The target was the abasic site processing protein from Lactobacillales, with this sequence: MCGRFMFEPKKNPEINRIYELATDNGYQPKTGEVFPSDQTALVIPGEEQVKVVAMKWGFPGFKPGQLIINARSETVKEKKMFASSFKARRCVYPTSGFFEWSQDKEKYWFNYGEAPEPLYIGGFYNVFQGTLQSILLTTAPNQSVATIHNRMPLILKKDQIKPWLNNDEFANQFLTAAMPTLSSRSV

The starting design was a 65-residue minibinder: QPDYSGYSPADAEPYREYVAQGRTYRVITDDDVPPEDEWDNPAAKPDDSTAAVREAFRRLFGRAP

Co-folded model of the target and the binder:
């Protein structure tokens, strides 16, 4: 389960630009360590260019007070609670990297390593009682993650953002795409 | 270099209760979700009409009429 990531405008010019796009539109996304329920920066379709907004991270669960923060890419098109949102309202989580915990409850930091490239994660959103809420897609781990955790985020390269947002066939095929190799360290 | 060392009890149990912003959230996976007709949460019923989506974006941005 991916339940924590970083969004650090001060440490990456691309992340800072994304933050500025959100704040220029009047949104105030959480910076630093992003938790479930936080208002997180999201990239969504725009008319000529993408937009950056902020939304609560997590769908409401089946009982009051529950959050569903991940959707499995393997079944997202088959689950009634996700299928229409995935088809109509895809988004991208721009991150500085993410955390995962091992079975021994050791915390690991994941990113692209020495390159300061943003780590983009696929997601989608819906409206619940007038509130926009988002969910983050996960997939089976590749070898760079599998020794630590049994899931990883569905990760997009920068040039895959626009097709992910705008092209249904691309997005459907991307649900089974191979993920990039990540660097990890215990923190 | 960022320092991400640190332990939070909420992080150690991601399938259980999560406390944020003065509320307790129970974080669950999509595999733990029963059929929709068994749900006991009116807040979980989406309203994804075009009008509702536009209004939700307007409210998140601000209270402008």
């Amino acid at each position: 389960m991916c339940g924590r990531f970083m969004f650090e405008p001060k440490k990456n010019p691309e992340i800072n630009r994304i933050y500025e796009l959100a704040t220029d539109n009047g949104y105030q996304p959480k910076t630093g360590e992003v938790f479930p329920s936080d208002q997180t920066a999201l990239v969504i379709p725009g008319e000529e260019q993408v937009k950056v907004v902020a939304m609560k991270w997590g769908f409401p669960g089946f009982k009051p007070g529950q959050l569903i923060i991940n959707a499995r890419s393997e079944t997202v098109k088959e689950k009634k609670m996700f299928a229409s949102s995935f088809k109509a309202r895809r988004c991208v989580y721009p991150t500085s990297g993410f955390f995962e915990w091992s079975q021994d409850k050791e915390k690991y930091w994941f990113n692209y390593g020495e390159a300061p490239e943003p780590l983009y994660i696929g997601g989608f959103y819906n409206v619940f009682q007038g509130t926009l809420q988002s969910i983050l897609l996960t997939t089976a781990p590749n070898q760079s993650v599998a020794t630590i955790h049994n899931r990883m985020p569905l990760i997009l390269k920068k040039d895959q953002i626009k097709p992910w947002l705008n092209n249904d066939e691309f997005a459907n095929q991307f649900l089974t795409a191979a993920m990039p190799t990540l660097s990890s360290r215990s923190v | 270099q960022p320092d991400y060392s640190g332990y939070s009890p909420a992080d150690a149990e991601p399938y259980r209760e999560y406390v944020a912003q003065g509320r307790t959230y129970r974080v669950i996976t999509d595999d733990d979700v029963p059929p929709e007709d068994e749900w006991d949460n009116p807040a979980a019923k989406p309203d994804d009409s075009t009008a509702a989506v536009r209004e939700a974006f307007r409210r998140l941005f601000g209270r402008a009429p």

Every structure and outcome here was computed, and none was tested in an experiment.

The first candidate changed the binder's Asp30 to Trp, Asn41 to Thr and Pro46 to Tyr, all in loops. Asp30 had formed salt bridges with target Arg72 and Lys79, Asn41 had hydrogen-bonded to the target backbone, and Pro46 had rested on target Phe128. Basically, the changes pushed predicted binding downward. No reliable bound structure emerged, though losing an acid between two positive charges was a plausible cause. The starting design remained the template, the best version so far.

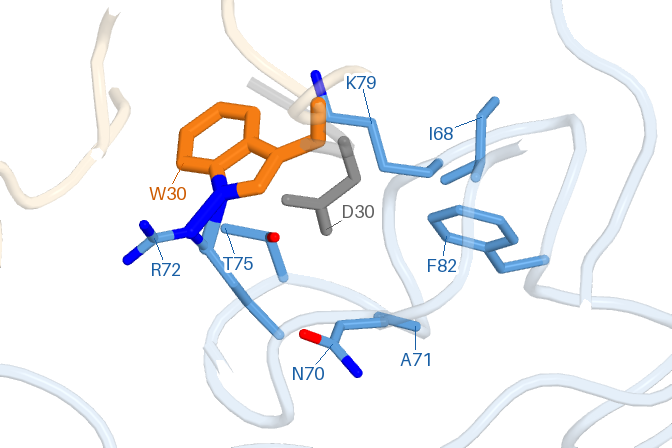
Binder Asp30 to Trp near target Arg72, Lys79 and Phe82, with the old side chain gray, the new one orange and target residues blue. Each close-up shows one of several predicted models, with close polar atoms joined by dashes; the discussion ignores those that don't recur across predictions.

The next candidate changed Arg16 to Pro, Thr24 to Lys and Phe61 to Ile. Arg16, in the first helix, had no lasting contact, while the other two only grazed the target. According to the structural model, the trio increased binding, and this became the template. Ile61 settled against target Tyr27, and the other two gained no contacts. A better fit there may have helped, but no change was tested alone.

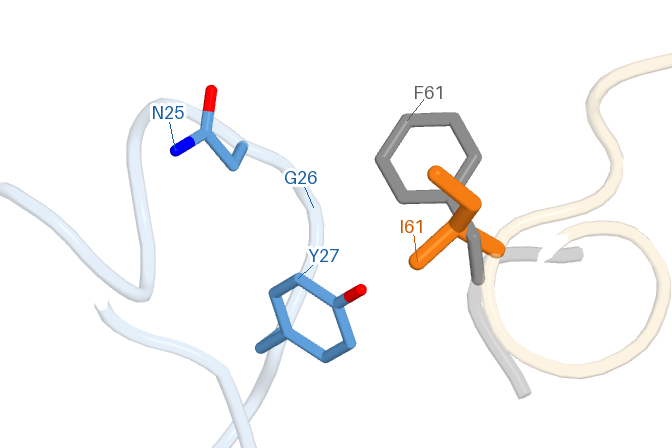
Binder Phe61 to Ile beside target Asn25, Gly26 and Tyr27.

Then came Pro34 to Tyr, Asn41 to Ser and Asp48 to Tyr. The first two loop residues had touched target Phe62, and Asp48 had paired with target Arg89. Once these changes were made, the predicted interaction was severely undermined. The binder could not be placed with confidence, so the loss of the Asp48 charge was only one possible explanation.

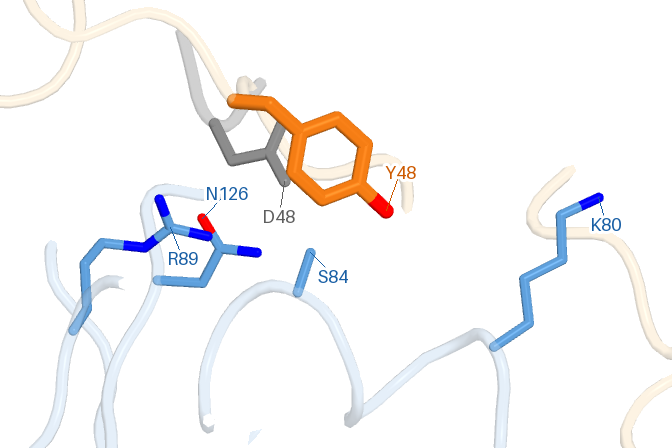
Binder Asp48 to Tyr near target Ser84, Arg89 and Asn126.

Another candidate changed loop residues Glu36, Ala44 and Lys45 each to Arg. Glu36 had lain against target Lys80 and Met81, Ala44 had touched target Pro60, and Lys45 had made little contact. This variant was predicted to leave the binder less able to bind. Arg44 reached target Pro60 through Phe62, but Arg36 disengaged, and binder Trp39 lost part of its packing. A positive charge probably sat poorly beside target Lys80.

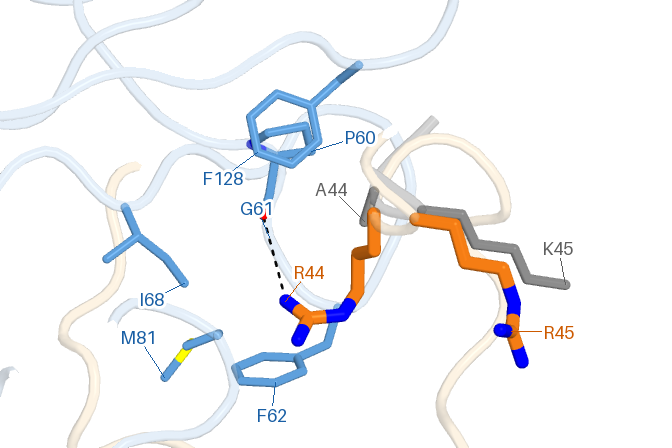
Binder Ala44 to Arg and Lys45 to Arg near target Pro60, Phe62 and Phe128.

Asp31 to Trp was paired with Ala56 to His. Asp31 had formed salt bridges with target Arg72 and Lys79, while Ala56, in the second helix, had nestled against target Val127 and Leu132. Applied to the template, the pair yielded a looser binder in the model. Trp31 still touched Arg72 but offered no charge, and His56 traded Leu132 for target Gly130. Weaker electrostatic attraction or crowding at a small hydrophobic site could have been responsible.

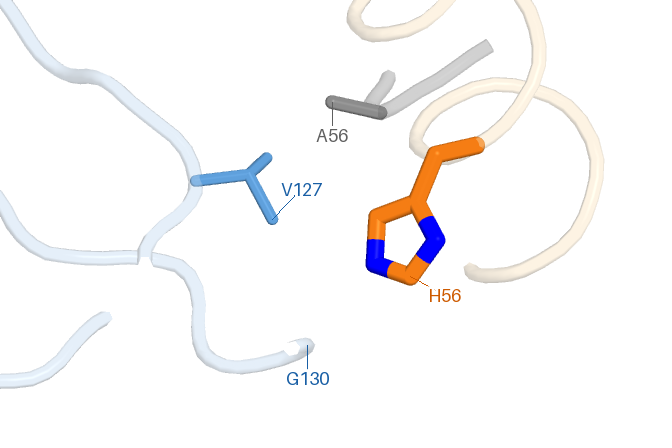
Binder Ala56 to His beside target Val127 and Gly130, with the old binder overlaid on the new pose.

Next were Arg26 to Pro and Trp39 to Asn. Arg26, in the binder's strand, had made backbone hydrogen bonds with target Gly65 and Leu67, and Trp39 had covered target Gly61, Phe62 and Met81. In the prediction, this looked like a worse binder than the template. Proline, which has no amide hydrogen to donate, lost the Gly65 bond, and the smaller Asn39 reached only Phe62. Both losses may have mattered.

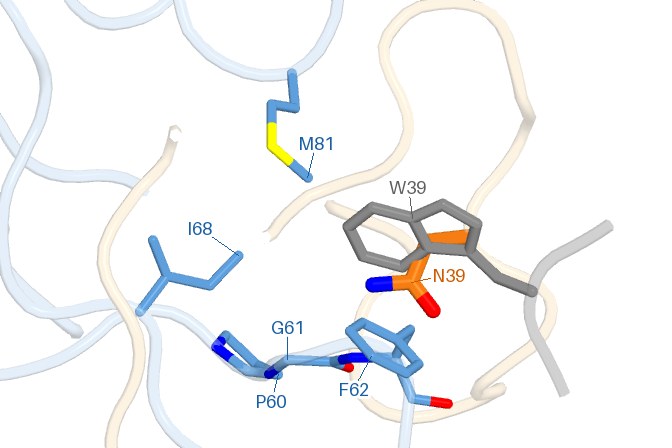
Binder Trp39 to Asn near target Gly61, Phe62 and Met81.

The following candidate changed Tyr15 to Met, Arg26 to Asp and Asp47 to Trp. Tyr15, in the first helix, had contacted target Gly3, Pro36 and Ile69. Arg26 had supplied its strand pairing, and Asp47 a backbone bond to target Val127. Basically, this set pushed computed binding sharply downward. The modeled complex was too uncertain to show why.

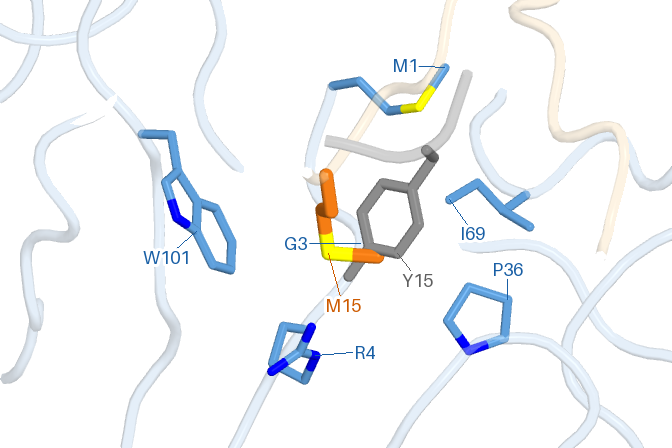
Binder Tyr15 to Met near target Gly3, Pro36 and Ile69.

Pro34 to Leu came with Asp47 to Ala, at loop positions that had met target Phe62 and Val127, respectively. According to the structural model, the pair decreased binding. Both new residues kept those contacts, so the local picture did not explain the result. Nearby, binder Val33 and Glu36 lost contacts, which suggested that the rigid proline might have helped shape this loop.

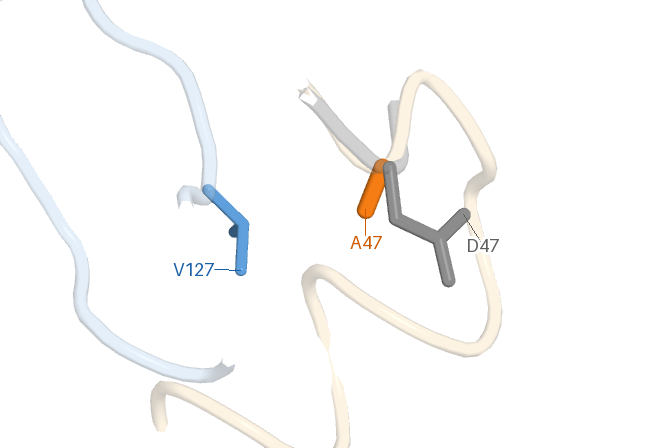
Binder Asp47 to Ala beside target Val127.

Then Ala44 to Leu was combined with Asp48 to Ala. Ala44 had sat against target Pro60, while Asp48 had a hydrogen bond to target Ser84 and its salt bridge to Arg89. With both changes made, the modeled interaction was greatly weakened. There was no dependable structure to inspect, but extra bulk at 44 and the missing charge at 48 were both reasonable suspects.

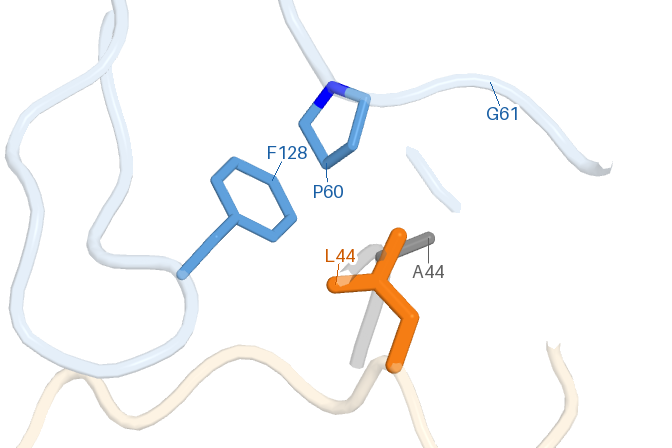
Binder Ala44 to Leu near target Pro60, Gly61 and Phe128.

The next candidate carried Pro14 to Trp, Tyr25 to Val and Asp48 to His. Pro14 had touched target Trp101, Tyr25 had spanned target Pro36, Ser37 and Leu67, and Asp48 had engaged target Arg89. The variant was expected to be less able to bind. Trp14 added a contact with target Lys105, but Val25 kept only Leu67. His48 hydrogen-bonded to target Asn126 and made no salt bridge. Apparently the new contacts did not repay the losses.

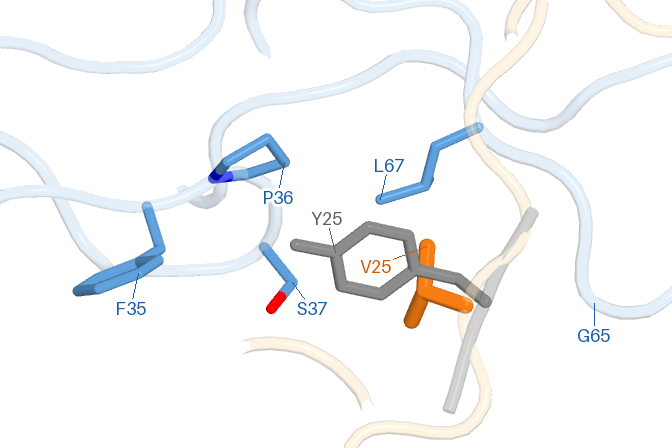
Binder Tyr25 to Val near target Pro36, Ser37 and Leu67.

Three loop acids were then replaced: Asp30 to Ser, Glu36 to Gly and Asp47 to Arg. Asp30 had bridged target Arg72 and Lys79, Glu36 had met target Lys80 and Met81, and Asp47 had bonded to target Val127. These changes yielded what was predicted to be a looser binder. Its placement was uncertain, although stripping negative charge from opposite a basic patch offered a likely reason.

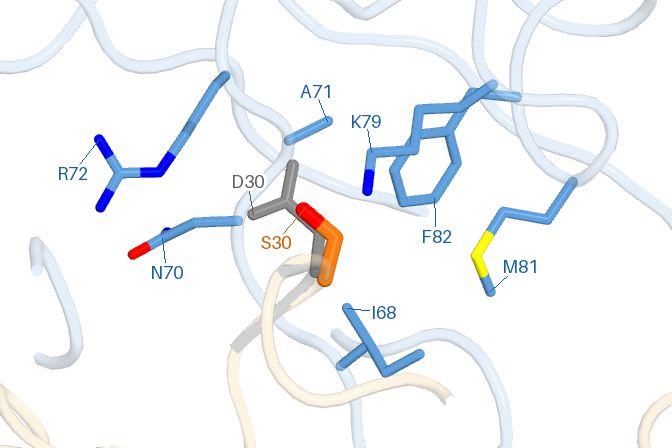
Binder Asp30 to Ser near target Arg72, Lys79 and Phe82.

Another candidate changed Asp40 to Leu and Lys45 to Arg. Asp40 had made a backbone bond with target Phe62, while Lys45 had merely brushed the target around Phe128. As modeled, it looked like a poorer binder than the template. Leu40 kept the bond and Arg45 stayed peripheral. Binder Glu36 and Trp39 lost contacts, however, so the cost may have come indirectly, through the shape of the loop.

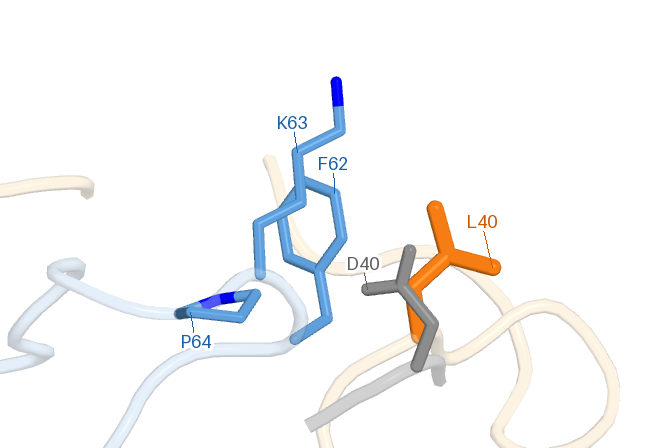
Binder Asp40 to Leu beside target Phe62, Lys63 and Pro64.

Val27 to Leu came next, together with Pro16 to Arg and Ile61 to Phe, which restored two starting residues. Val27, in the strand, had touched target Met1 and Ile69, Ile61 had touched target Tyr27, and Pro16 had no steady partner. Basically, the combination pushed predicted binding strongly upward, and it became the template.

Leu27 lay against target Pro36, Leu67 and Ile69, and Phe61 against target Asn25 and Tyr27. Arg16 sat near the like charge of target Lys105, yet binder Tyr7 and Pro9 gained contacts. Leucine may have filled its hydrophobic site better, and removing a proline may have steadied the helix, but their contributions could not be separated.

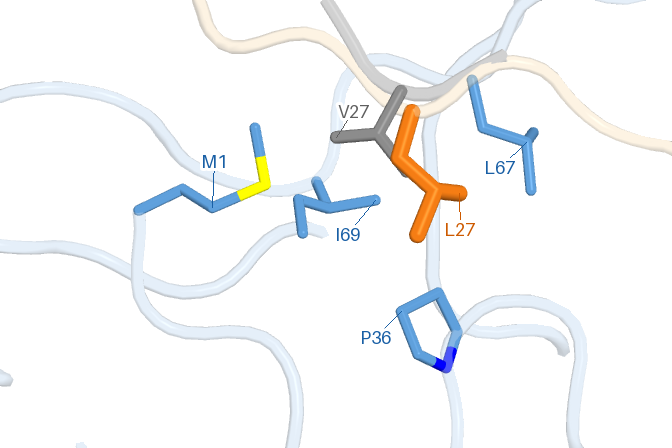
Binder Val27 to Leu among target Met1, Pro36, Leu67 and Ile69.

The following candidate changed Asp32 to Met and Thr50 to Pro. Asp32, in a loop, had only skimmed target Phe62, and Thr50, in the second helix, had made no stable contact. According to the structural model, the pair increased binding, and both were carried into the template. Neither new residue engaged the target any further. Binder Glu17 picked up target Trp101, but the contacts gave no clear reason for the gain.

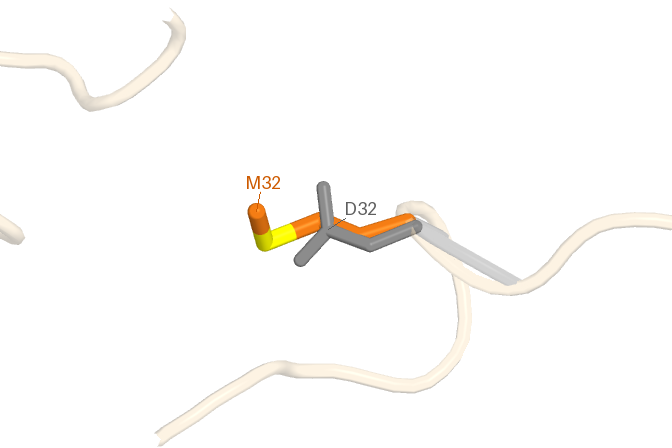
Binder Asp32 to Met, with no target residue close enough to be drawn.

Asp31 to Pro was then tried with Asn41 to Leu. Asp31 had leaned on target Arg72, while Asn41 had hydrogen-bonded to the backbone of target Gly61 and lain along Phe62 to Pro64. Once these changes were made, the computed interaction was undermined. Pro31 shifted to target Ile68 and Phe82, and Leu41 kept its packing but exchanged the Gly61 bond for a backbone bond to Phe62. A stiffer loop or the loss of a polar side chain might have accounted for this.

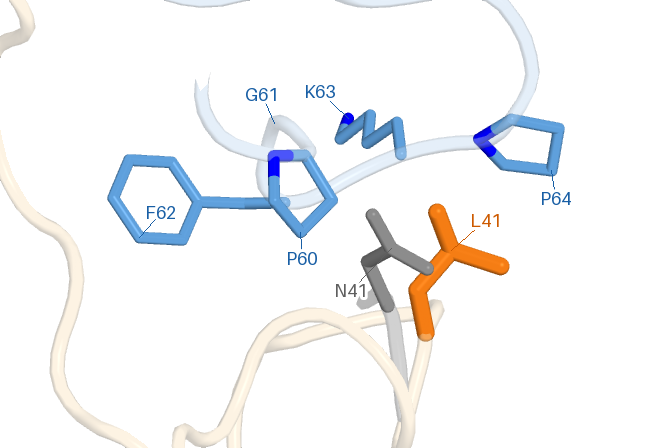
Binder Asn41 to Leu beside target Gly61, Phe62, Lys63 and Pro64.

Another candidate combined Gln21 to Glu, Tyr25 to Glu and Trp39 to Asn. Gln21 had touched target Phe35, Tyr25 had contacted target Ser37, Lys56, Gly65 and Leu67, and Trp39 had covered target Gly61, Phe62 and Met81. This variant was predicted to leave the binder far less able to bind. Glu21 kept its contact, but Glu25 retained only Leu67 and Asn39 only Phe62. Removing two broad aromatic surfaces together was the likeliest explanation.

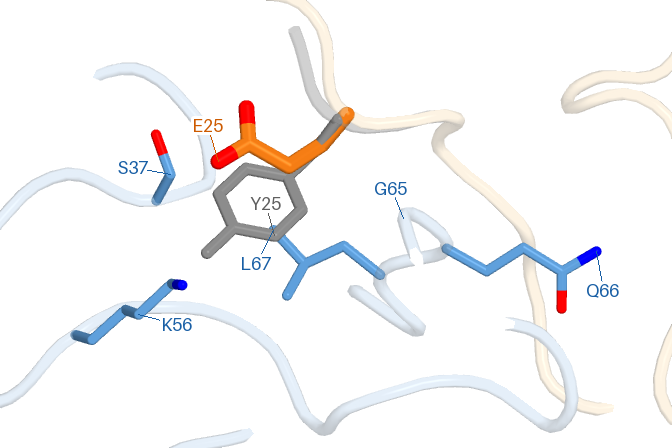
Binder Tyr25 to Glu near target Ser37, Lys56 and Leu67.

The best design overall was therefore the template that differed from the start by Thr24 to Lys, Val27 to Leu, Asp32 to Met and Thr50 to Pro. It was predicted to bind far better than the start, with a confidently modeled interface. Its sequence was: QPDYSGYSPADAEPYREYVAQGRKYRLITDDMVPPEDEWDNPAAKPDDSPAAVREAFRRLFGRAP

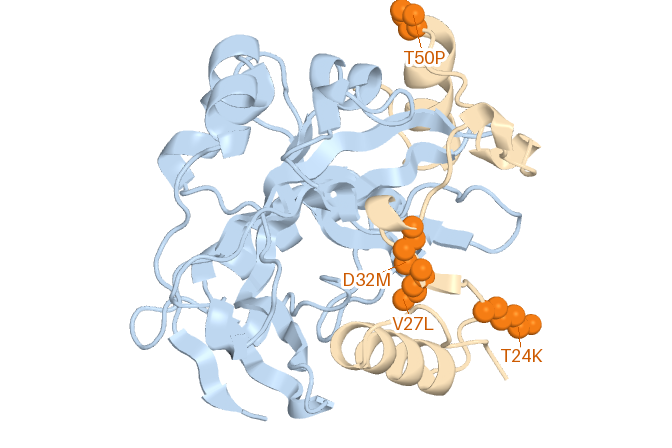
The whole final complex, with the target pale blue, the binder pale orange and side chains that differ from the start as orange spheres.

So what did this target want from a binder? Since every candidate bundled changes, the lessons for single positions were inferences. The predictions favored a binder strand at 26 to 28 paired with the backbone of target Gly65, Leu67 and Ile69, with hydrophobic Leu27 and Ile28 alongside. They favored large aromatics at binder 25 and 39, reaching target Leu67 and the Phe62 and Met81 surface, and a hydrogen-bonding Asn at 41. They also favored acids at binder 30, 31 and 36, facing target Arg72, Lys79 and Lys80, and at 48, facing target Arg89, although not every salt bridge survived in the best design. Binder Phe57 occupied a hydrophobic patch including target Ile44, Met55 and Tyr125, but was never varied.

The predictions went against candidates that removed those acids, shrank the aromatics at 25 and 39, or enlarged binder Ala44 or Ala56. They also went against those that replaced binder Pro34 or Asn41, or Arg26, Asp40 or Asp47, even though those three held the target mainly through their backbones.